# An antibody Fv against a putative pterin-4-alpha-carbinolamine dehydratase

The starting design is an antibody Fv that lies across an acidic, largely helical face of a putative pterin-4-alpha-carbinolamine dehydratase from Bacillales.

Target: MERLSDEQIEIELENLANWKLVDEKWIRRRYKFKDYLNGVEFVRKVAEYAEGKNHHPNIAIDYKVVTLKISSWEMRGLTDLDFEMAQHFDELYEEQEQ

Starting design: VH: QVQLQESGPGLVKPSETLSLTCTVSGGSTNFRKSFLGWIRQPPGKGLEWIGSIIAGRLTYYNPSLKSRVTISVDTSKNQFSLKMNSMTAADTAVYYCARGELPGGSGRGSYSRYSFEYWGQGTLVTVSS VL: QSALTQPPSVSGAPGQRVAISCTGSSANSGYFSYVHWYQQLPRTAPKLLIYGSRHRPSGVPDRFSGSQSGTSASLVITGLQPEDEADYFCQSRLLNRRALVFGTGTKVTVL

The two are predicted to dock like this:
């Protein structure tokens, strides 16, 4: 798995709404929920997917807001897997009740 | 609706360079929202991905062909092109251009990334003296 | 050699169920993206049939369905019709090689 260039990251972020580059090496999105327990259920699905990929985001739950932050820290940057997983997290959010 | 049409020579001599152009019409032609590709199929055989251009900027090539393939875009003409050097008889195939969308955000479109939703009709390229 | 292997052919009578496997090499486990499926009728361009392993584009009949588990994906055709006689290709992306790969192809014959 190769670290992405700045141009590759720019293109991937143009095609991912609500994801932002943070701390130069991470991408992050916040997800809002109407019900706290729906956010917890979202985290459960995220965790199952991440375990299957053997690659895990930082997950924070602040009441009805879930923050996901992901990076390939062994590569000291972002890889195609980070963006594949970010896209899947968005699909999990869209498919479930918020 | 999006339409793609390949154009170029149907006959190429051995060792020469193949040059094909795909013209994109109908619907959106925004190449910054597009995943554009060239795929070939030898007669009676399967599909082989040649290469792609993402968002009109980043090119990726099949490693087995990379040394002799160039893909480029011309956004003013709504076209993208394939050049393949050093053609041999083994390169005789139907050549397709194809397009997928790069969705600009969350939603169900993410599942379709790096698929080819729209295809040209294909053009047979024969390599013969 | 393709990284996605399909059976060369399958057959069924009208109304029957056929399944087509698409199997990735274990060396690339975890690096396959979603699997897409294409139908290619004789002397025509491929047509996107299934995307994202299980989703149908508008206009594709619900007798076509797809699934994916690990390095293996499957296309199922229920209620087989004569017009389903075609070649079927799976396709995925290898994230570790930034490459697209098409499966070896499967000819479906309707008896």
């Amino acid at each position: 798995m190769e670290r992405l260039s700045d141009e590759q990251i720019e293109i991937e972020l143009e095609n991912l709404a609500n994801w932002k580059l943070v701390d130069e090496k991470w991408i992050r999105r916040r997800y809002k929920f109407k019900d706290y327990l729906n956010g917890v259920e979202f985290v459960r699905k995220v965790a199952e997917y991440a375990e299957g990929k053997n690659h895990h985001p930082n997950i924070a739950i602040d009441y009805k807001v879930v923050t996901l932050k992901i990076s390939s820290w062994e590569m000291r940057g972002l890889t195609d897997l980070d963006f594949e997983m970010a896209q899947h997290f968005d699909e999990l959010y869209e498919e479930q009740e918020q | 609706q999006v339409q793609l049409q390949e154009s170029g020579p149907g006959l190429v001599k051995p060792s020469e360079t193949l040059s094909l152009t795909c013209t994109v019409s109908g619907g959106s032609t925004n190449f910054r929202k597009s995943f554009l590709g060239w795929i070939r199929q030898p007669p009676g055989k399967g599909l082989e991905w040649i290469g792609s251009i993402i968002a009109g900027r980043l090119t990726y090539y099949n490693p087995s062909l990379k040394s002799r393939v160039t893909i480029s875009v011309d956004t003013s003409k709504n076209q993208f092109s394939l050049k393949m050097n050093s053609m041999t008889a083994a390169d005789t195939a139907v050549y397709y251009c194809a397009r997928g969308e790069l969705p600009g955000g969350s939603g169900r479109g993410s599942y379709s990334r790096y698929s080819f939703e729209y295809w040209g009709q294909g053009t047979l390229v024969t390599v013969s003296s | 050699q393709s990284a996605l292997t399909q059976p060369p052919s399958v057959s069924g009578a009208p109304g029957q169920r056929v399944a087509i496997s698409c199997t990735g090499s274990s060396a690339n486990s975890g690096y396959f993206s979603y699997v897409h499926w294409y139908q290619q009728l004789p002397r025509t361009a491929p047509k996107l049939l299934i995307y994202g392993s299980r989703h149908r584009p508008s206009g594709v009949p619900d007798r076509f369905s797809g699934s994916q588990s690990g390095t293996s994906a499957s296309l199922v055709i229920t209620g087989l019709q004569p017009e389903d006689e075609a070649d079927y290709f799976c396709q995925s992306r290898l994230l570790n090689r930034r490459a697209l790969v098409f499966g070896t192809g499967t000819k479906v014959t309707v008896l």

Binder residues carry H: or L: for heavy or light chain, target residues have no prefix, and numbering is sequential along each chain. CDR-H2 rests on the helix bearing E7, Q8 and I11, the light chain covers M1 and much of the stretch from D80 to E95, and CDR-H3 bridges the two helices.

All structures and binding outcomes here are computed predictions, not measurements. Each trial is compared with the baseline, the best design up to that point.

## CDR-L1 and the salt bridges

Trial 1 makes L:G30S, where the glycine only grazes K53. The way I see it, this is a gain for predicted binding, and it enters the baseline. The serine packs against L81, while neighboring L:S29 gains hydrogen bonds to K53 and the G52 backbone. Replacing a flexible glycine probably helps settle the loop.

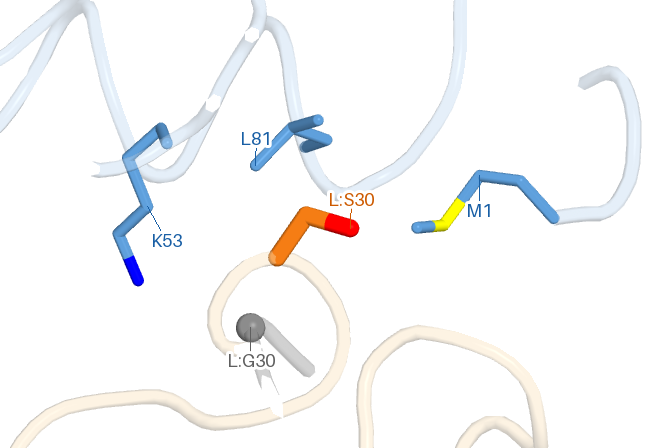
L:G30S beside M1, K53 and L81, with the old side chain gray, the new one orange and target residues blue. The close-ups each come from a single predicted structure, whose polar contacts are dashed; the description keeps to bonds found in a majority of the models.

Trial 2 combines H:R57Q, H:R113N and L:R93Y. These arginines form salt bridges, H:R57 with E7 and E10, H:R113 with E12, and L:R93 with D80. The change seems to hurt predicted binding badly and is dropped. No reliable pose emerges. Removing so much positive charge opposite an acidic surface is a plausible cause, though no single mutation can be blamed.

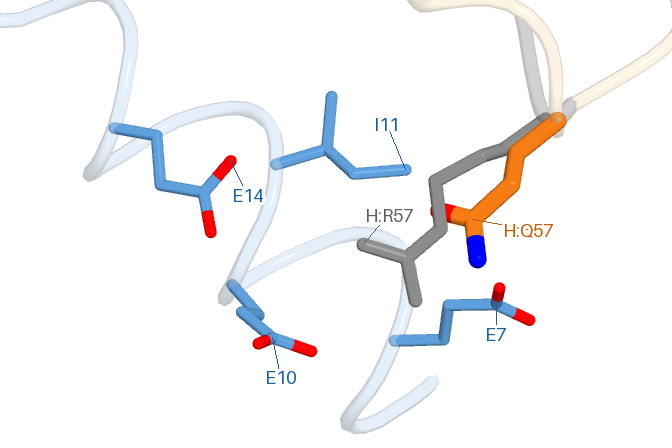
H:R57Q near E7, E10, I11 and E14, with the variant laid onto the earlier design's pose.

Trial 3 pairs L:Y34T with L:R97Q. The tyrosine packs against H88 and hydrogen-bonds to it, while the arginine has no lasting target contact. As far as predicted binding goes, the pair is beneficial, and both are kept. L:T34 gives up H88 and makes a backbone hydrogen bond to E84, and L:Q97 stays off the target. A smaller residue may let CDR-L1 sit closer, but the mutations are not tested separately.

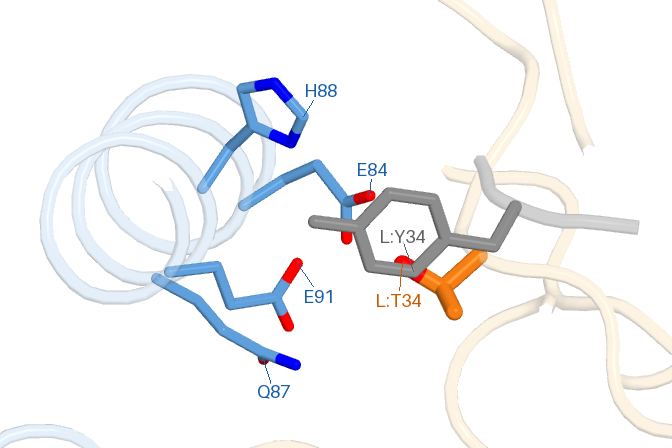
L:Y34T with E84, Q87, H88 and E91.

## The heavy-chain loops and the D80 patch

Trial 4 makes H:L58A, H:L102R and H:Y111P. H:L58 packs against E7, Q8 and I11, H:L102 brushes N15, and H:Y111 rests on E91. The set is worth a look because it impairs predicted binding, so it is left out. H:R102 gains a salt bridge with E14 and a hydrogen bond to N15, but the alanine scarcely reaches I11, the proline leaves the target, and H:R57 loses E7. Lost packing probably outweighs the new polar contacts.

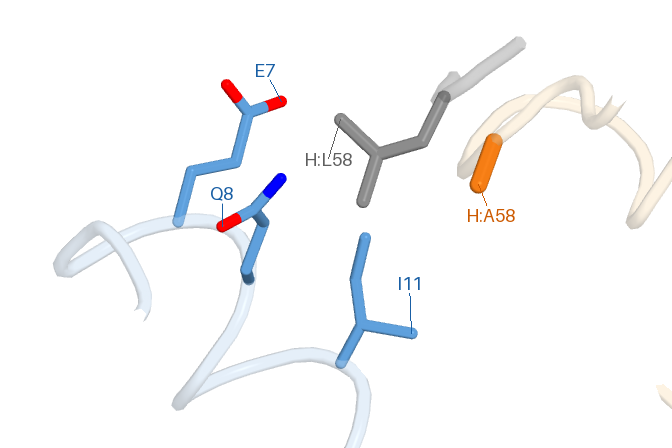
H:L58A with E7, Q8 and I11.

Trial 5 tries H:L102Y and L:S30W, where the leucine skims N15 and the serine lies against K53 and L81. Flag on this pair: a predicted affinity loss, so neither stays. H:Y102 packs on I11 and hydrogen-bonds to E12, but L:W30 finds no stable contact and L:S29 loses its hydrogen bonds. Tryptophan may be too bulky here, masking any benefit from the tyrosine.

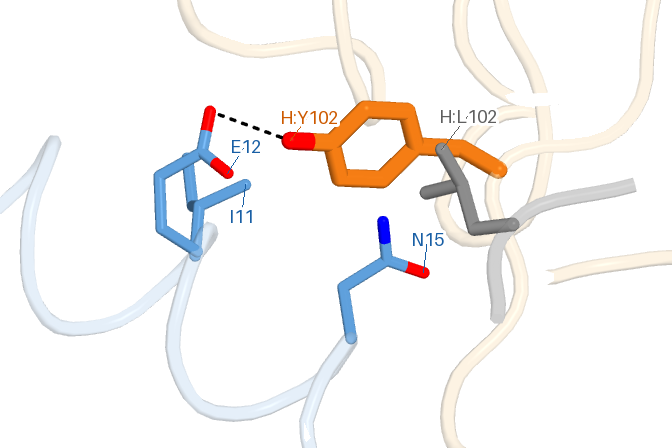
H:L102Y with I11, E12 and N15.

Trial 6 tests L:R93Y alone, replacing an arginine that now pairs with both D80 and E84. The way I see it, this is a loss for modelled binding, and the arginine stays. The tyrosine packs against D80 and hydrogen-bonds to it, and H:R113 picks up E84. However, L:S29 loses its hydrogen bonds and L:S30 leaves L81. In this background, the swap appears to unsettle CDR-L1 as well as remove a charge.

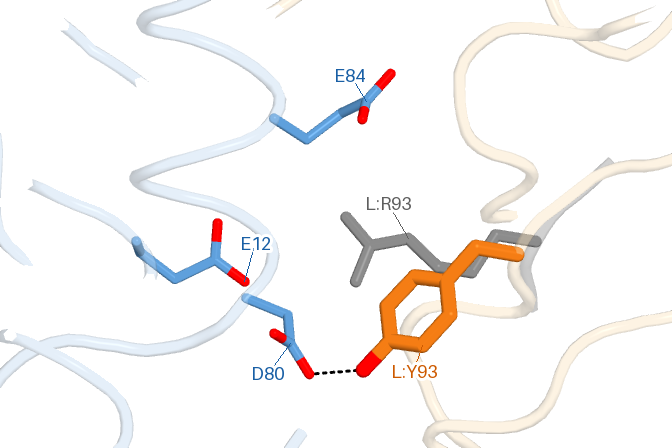
L:R93Y with E12, D80 and E84.

Trial 7 makes H:L58P, removing the leucine that covers E7, Q8 and I11. The change seems to hurt predicted binding severely and is rejected. Proline keeps only a glancing contact with E7. It likely lacks the reach to cover this helix, and its constrained backbone may also distort CDR-H2.

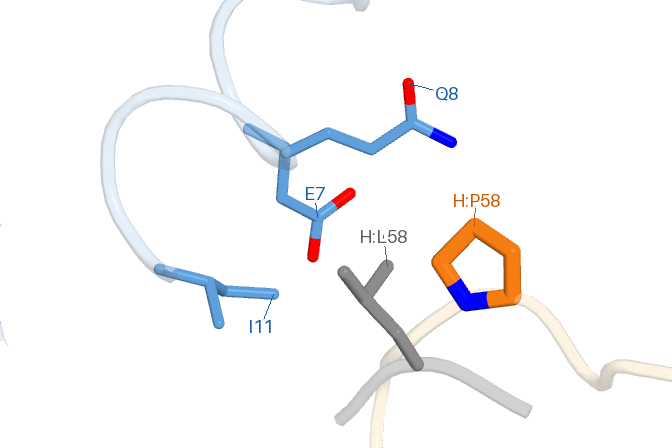
H:L58P with E7, Q8 and I11.

Trial 8 combines H:S110V and L:R98L. The serine lightly touches Q87, and the arginine forms a salt bridge with D80. As far as computed binding goes, the pair is detrimental, and the baseline stands. H:V110 makes a backbone hydrogen bond to Q87, L:L98 packs against D80, and H:Y111 and L:H55 reach E95. These additions may not repay replacing a charge partner with a hydrocarbon beside an aspartate.

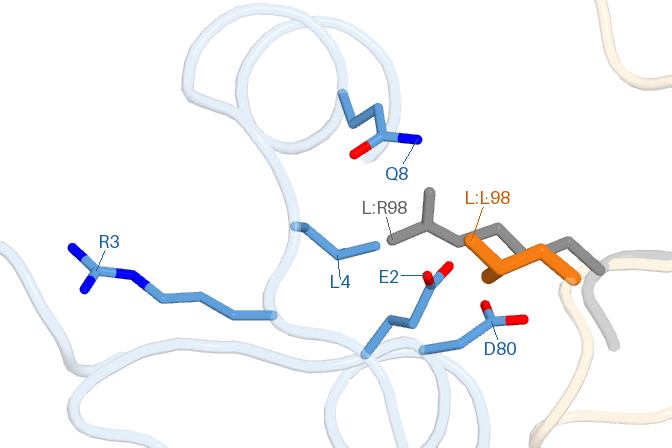
L:R98L with E2, R3, L4, Q8 and D80.

## Around L81 and I11

Trial 9 makes L:S30L, L:S33H and L:N96V. L:S30 packs on K53 and L81, L:S33 hydrogen-bonds to E84, and L:N96 grazes M1. The set is worth a look because it sharply impairs predicted binding, and it is discarded. The complex has no dependable pose. Enlarging both serines might crowd CDR-L1, but there are no contacts to confirm that.

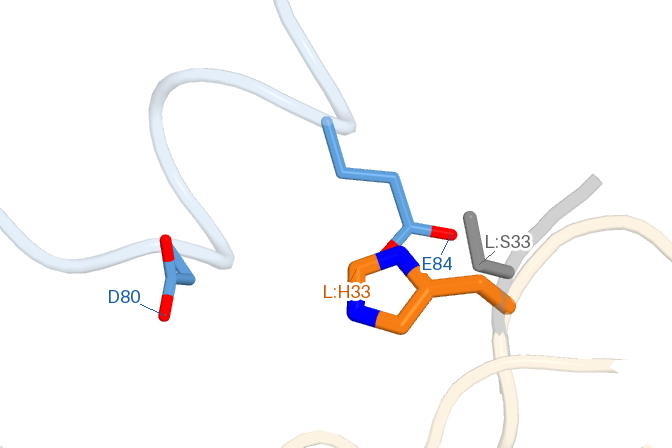
L:S33H with D80 and E84.

Trial 10 tests L:L95H, at a leucine nestled among M1, D80, L81 and E84. Flag on L:L95H: a large predicted affinity loss, so the leucine stays. The variant cannot be placed on the target with confidence. A flat, polar imidazole probably suits the nonpolar surface of M1 and L81 much less well than leucine.

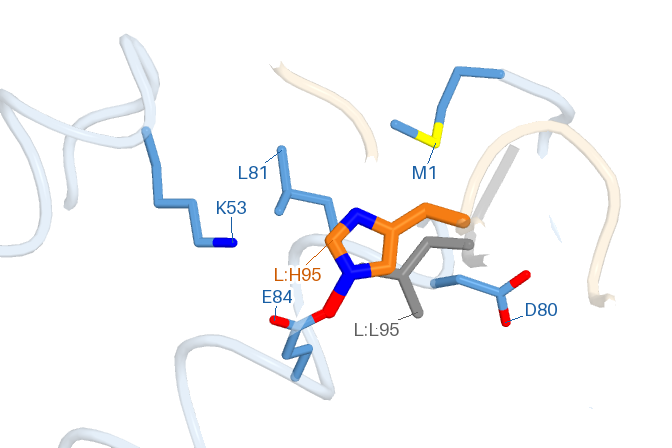
L:L95H with M1, K53, D80, L81 and E84.

Trial 11 pairs H:L58I, at the contact with E7, Q8 and I11, with L:S30I, at the contact with K53 and L81. The way I see it, this is a non-event for predicted binding, and the baseline is unchanged. H:I58 preserves the leucine's contacts, suggesting that a similarly sized aliphatic side chain suffices. L:I30 keeps K53 but loses L81, and the L:S29 hydrogen bonds disappear, so those bonds alone cannot explain the outcomes at L:30.

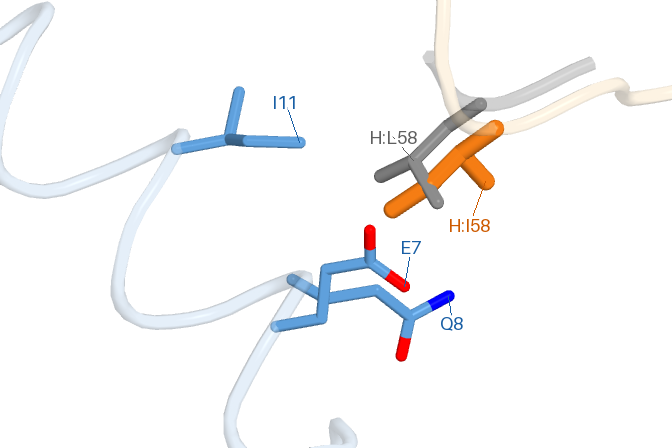
H:L58I with E7, Q8 and I11.

Trial 12 combines H:F35I, L:R93Y and L:N96D. The phenylalanine has no persistent target contact, the arginine pairs with D80 and E84, and the asparagine brushes M1. The change seems to help predicted binding, and all three join the baseline.

L:Y93 again packs against D80 and hydrogen-bonds to it, but this time CDR-L1 keeps its hold on G52, K53 and L81. H:R113 gains salt bridges with D80 and E84, and H:P103 packs on Q87, while L:R98 releases D80 and L:T34 loses its bond to E84. H:I35 remains off the target and L:D96 still only brushes M1. Since L:R93Y fares worse alone, one or both companions probably help indirectly, perhaps by reshaping the loops.

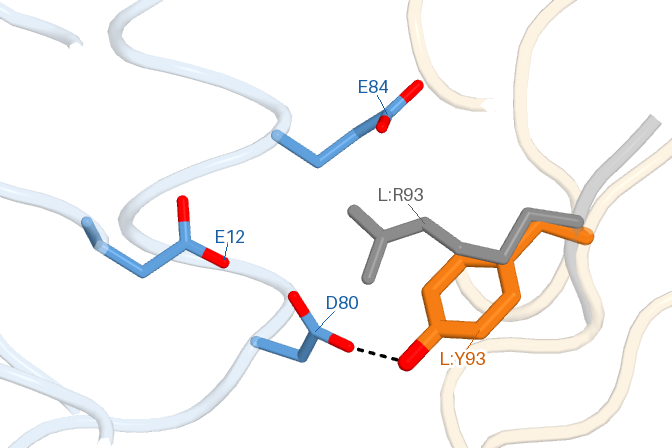
L:R93Y with E12, D80 and E84.

## The edges of the interface

Trial 13 makes H:Y111L, L:S30G and L:T34F. The tyrosine rests on E91, the serine on K53 and L81, and the threonine just reaches E84. As far as predicted binding goes, the set is strongly detrimental, and none is kept. H:L111 retains E91 and L:F34 packs on H88, but L:G30 hardly meets K53, and L:S29 and L:F32 lose their hydrogen bonds to the target. A looser CDR-L1 would fit trial 1, though the other mutations may contribute.

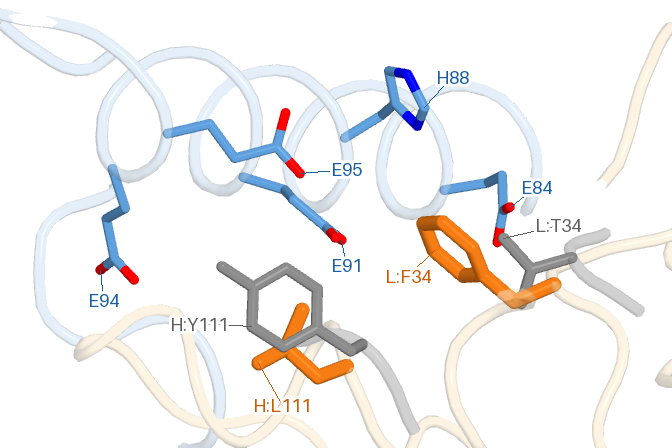
H:Y111L and L:T34F with E84, H88, E91, E94 and E95.

Trial 14 tries L:S30R, L:F32Y and L:T34Y. L:S30 packs on K53 and L81, the L:F32 backbone hydrogen-bonds to K53, and L:T34 skims E84. The set is worth a look because it weakens modelled binding, so it is set aside. L:R30 and L:Y32 preserve the old contacts and L:Y34 hydrogen-bonds to H88, but L:L95 slips off L81. The added bulk may displace that leucine.

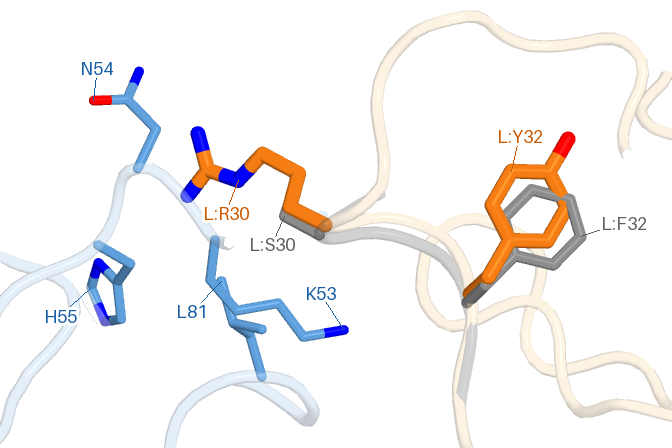
L:S30R and L:F32Y with K53, N54, H55 and L81.

Trial 15 tests H:R57G, removing salt bridges with E7 and E10 and packing against I11. Flag on H:R57G: a predicted affinity loss, so the arginine stays. Glycine makes no lasting contact, and a new backbone hydrogen bond from H:S110 to Q87 does not compensate. Arginine likely suits this site by offering both charge and a long aliphatic stem.

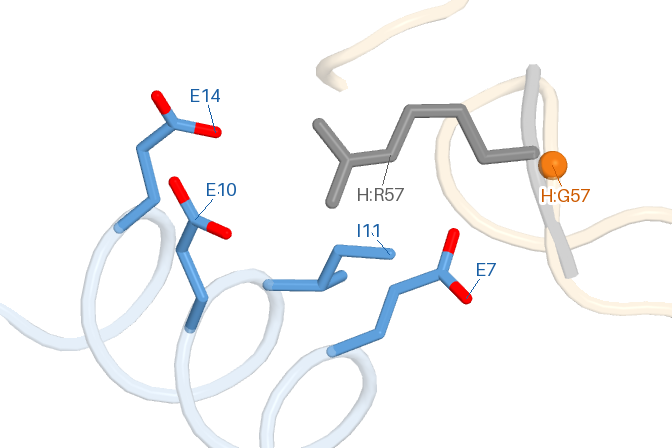
H:R57G with E7, E10, I11 and E14.

Trial 16 combines H:A55G, L:T34R and L:R98N. The alanine packs on I11, the threonine grazes E84, and the arginine now pairs with E2 and hydrogen-bonds to Q8 and the R3 backbone. The way I see it, this is a loss for predicted binding, and it is not adopted. L:R34 gains a salt bridge with E91 and H:R57 one with E14, but H:G55 leaves the target and L:N98 only brushes D80. H:L58 also loses E7, and L:L95 loses L81. The new charge pairs apparently cannot offset these losses.

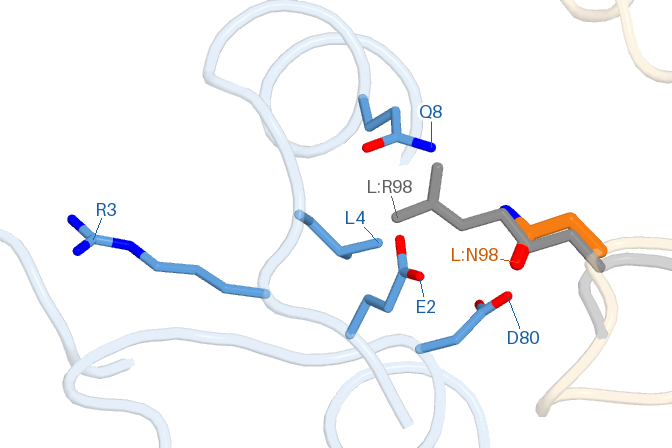
L:R98N with E2, R3, L4, Q8 and D80.

## The resulting complex

The best design comes from trial 12 and carries H:F35I, L:G30S, L:Y34T, L:R93Y, L:N96D and L:R97Q. Its predicted binding is far better than the starting design's, with moderate confidence in the modelled interface.

Final design: VH: QVQLQESGPGLVKPSETLSLTCTVSGGSTNFRKSILGWIRQPPGKGLEWIGSIIAGRLTYYNPSLKSRVTISVDTSKNQFSLKMNSMTAADTAVYYCARGELPGGSGRGSYSRYSFEYWGQGTLVTVSS VL: QSALTQPPSVSGAPGQRVAISCTGSSANSSYFSTVHWYQQLPRTAPKLLIYGSRHRPSGVPDRFSGSQSGTSASLVITGLQPEDEADYFCQSYLLDQRALVFGTGTKVTVL

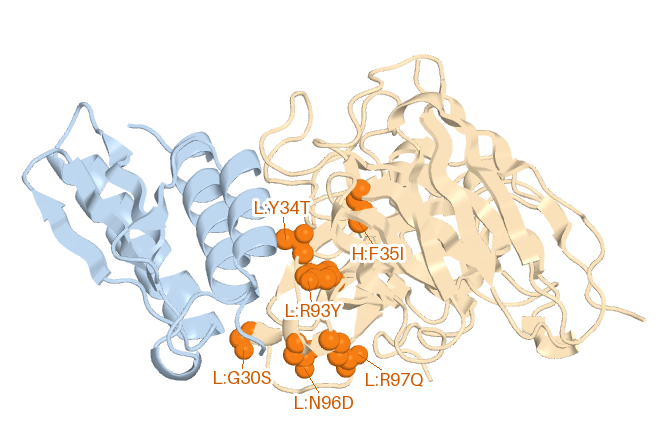
The whole final complex, with the target pale blue, the binder pale orange and side chains that differ from the start as orange spheres.

## What the target wants

The predictions favor aliphatic packing supported by well-placed arginines. The clearest single-mutation evidence supports leucine at L:95 against M1 and L81, leucine at H:58 over I11, and arginine at H:57 beside E7 and E10. Isoleucine appears acceptable at H:58. Arginines at H:113, facing E12, D80 and E84, and L:98, facing E2, also look worth keeping, though both are changed only in combinations.

In CDR-L1, the predictions favor serine at L:30 near K53 and L81 and, less certainly, threonine at L:34. Tyrosine at L:93 suits D80 only in context, with H:F35I and L:N96D present and H:R113 covering the nearby acids.

They disfavor proline at H:58, histidine at L:95, glycine at H:57 or L:30, and removing several interface arginines together. Added bulk in CDR-L1 generally fares poorly, and even on this acidic face, variants that gain salt bridges while losing packing are predicted to bind less well.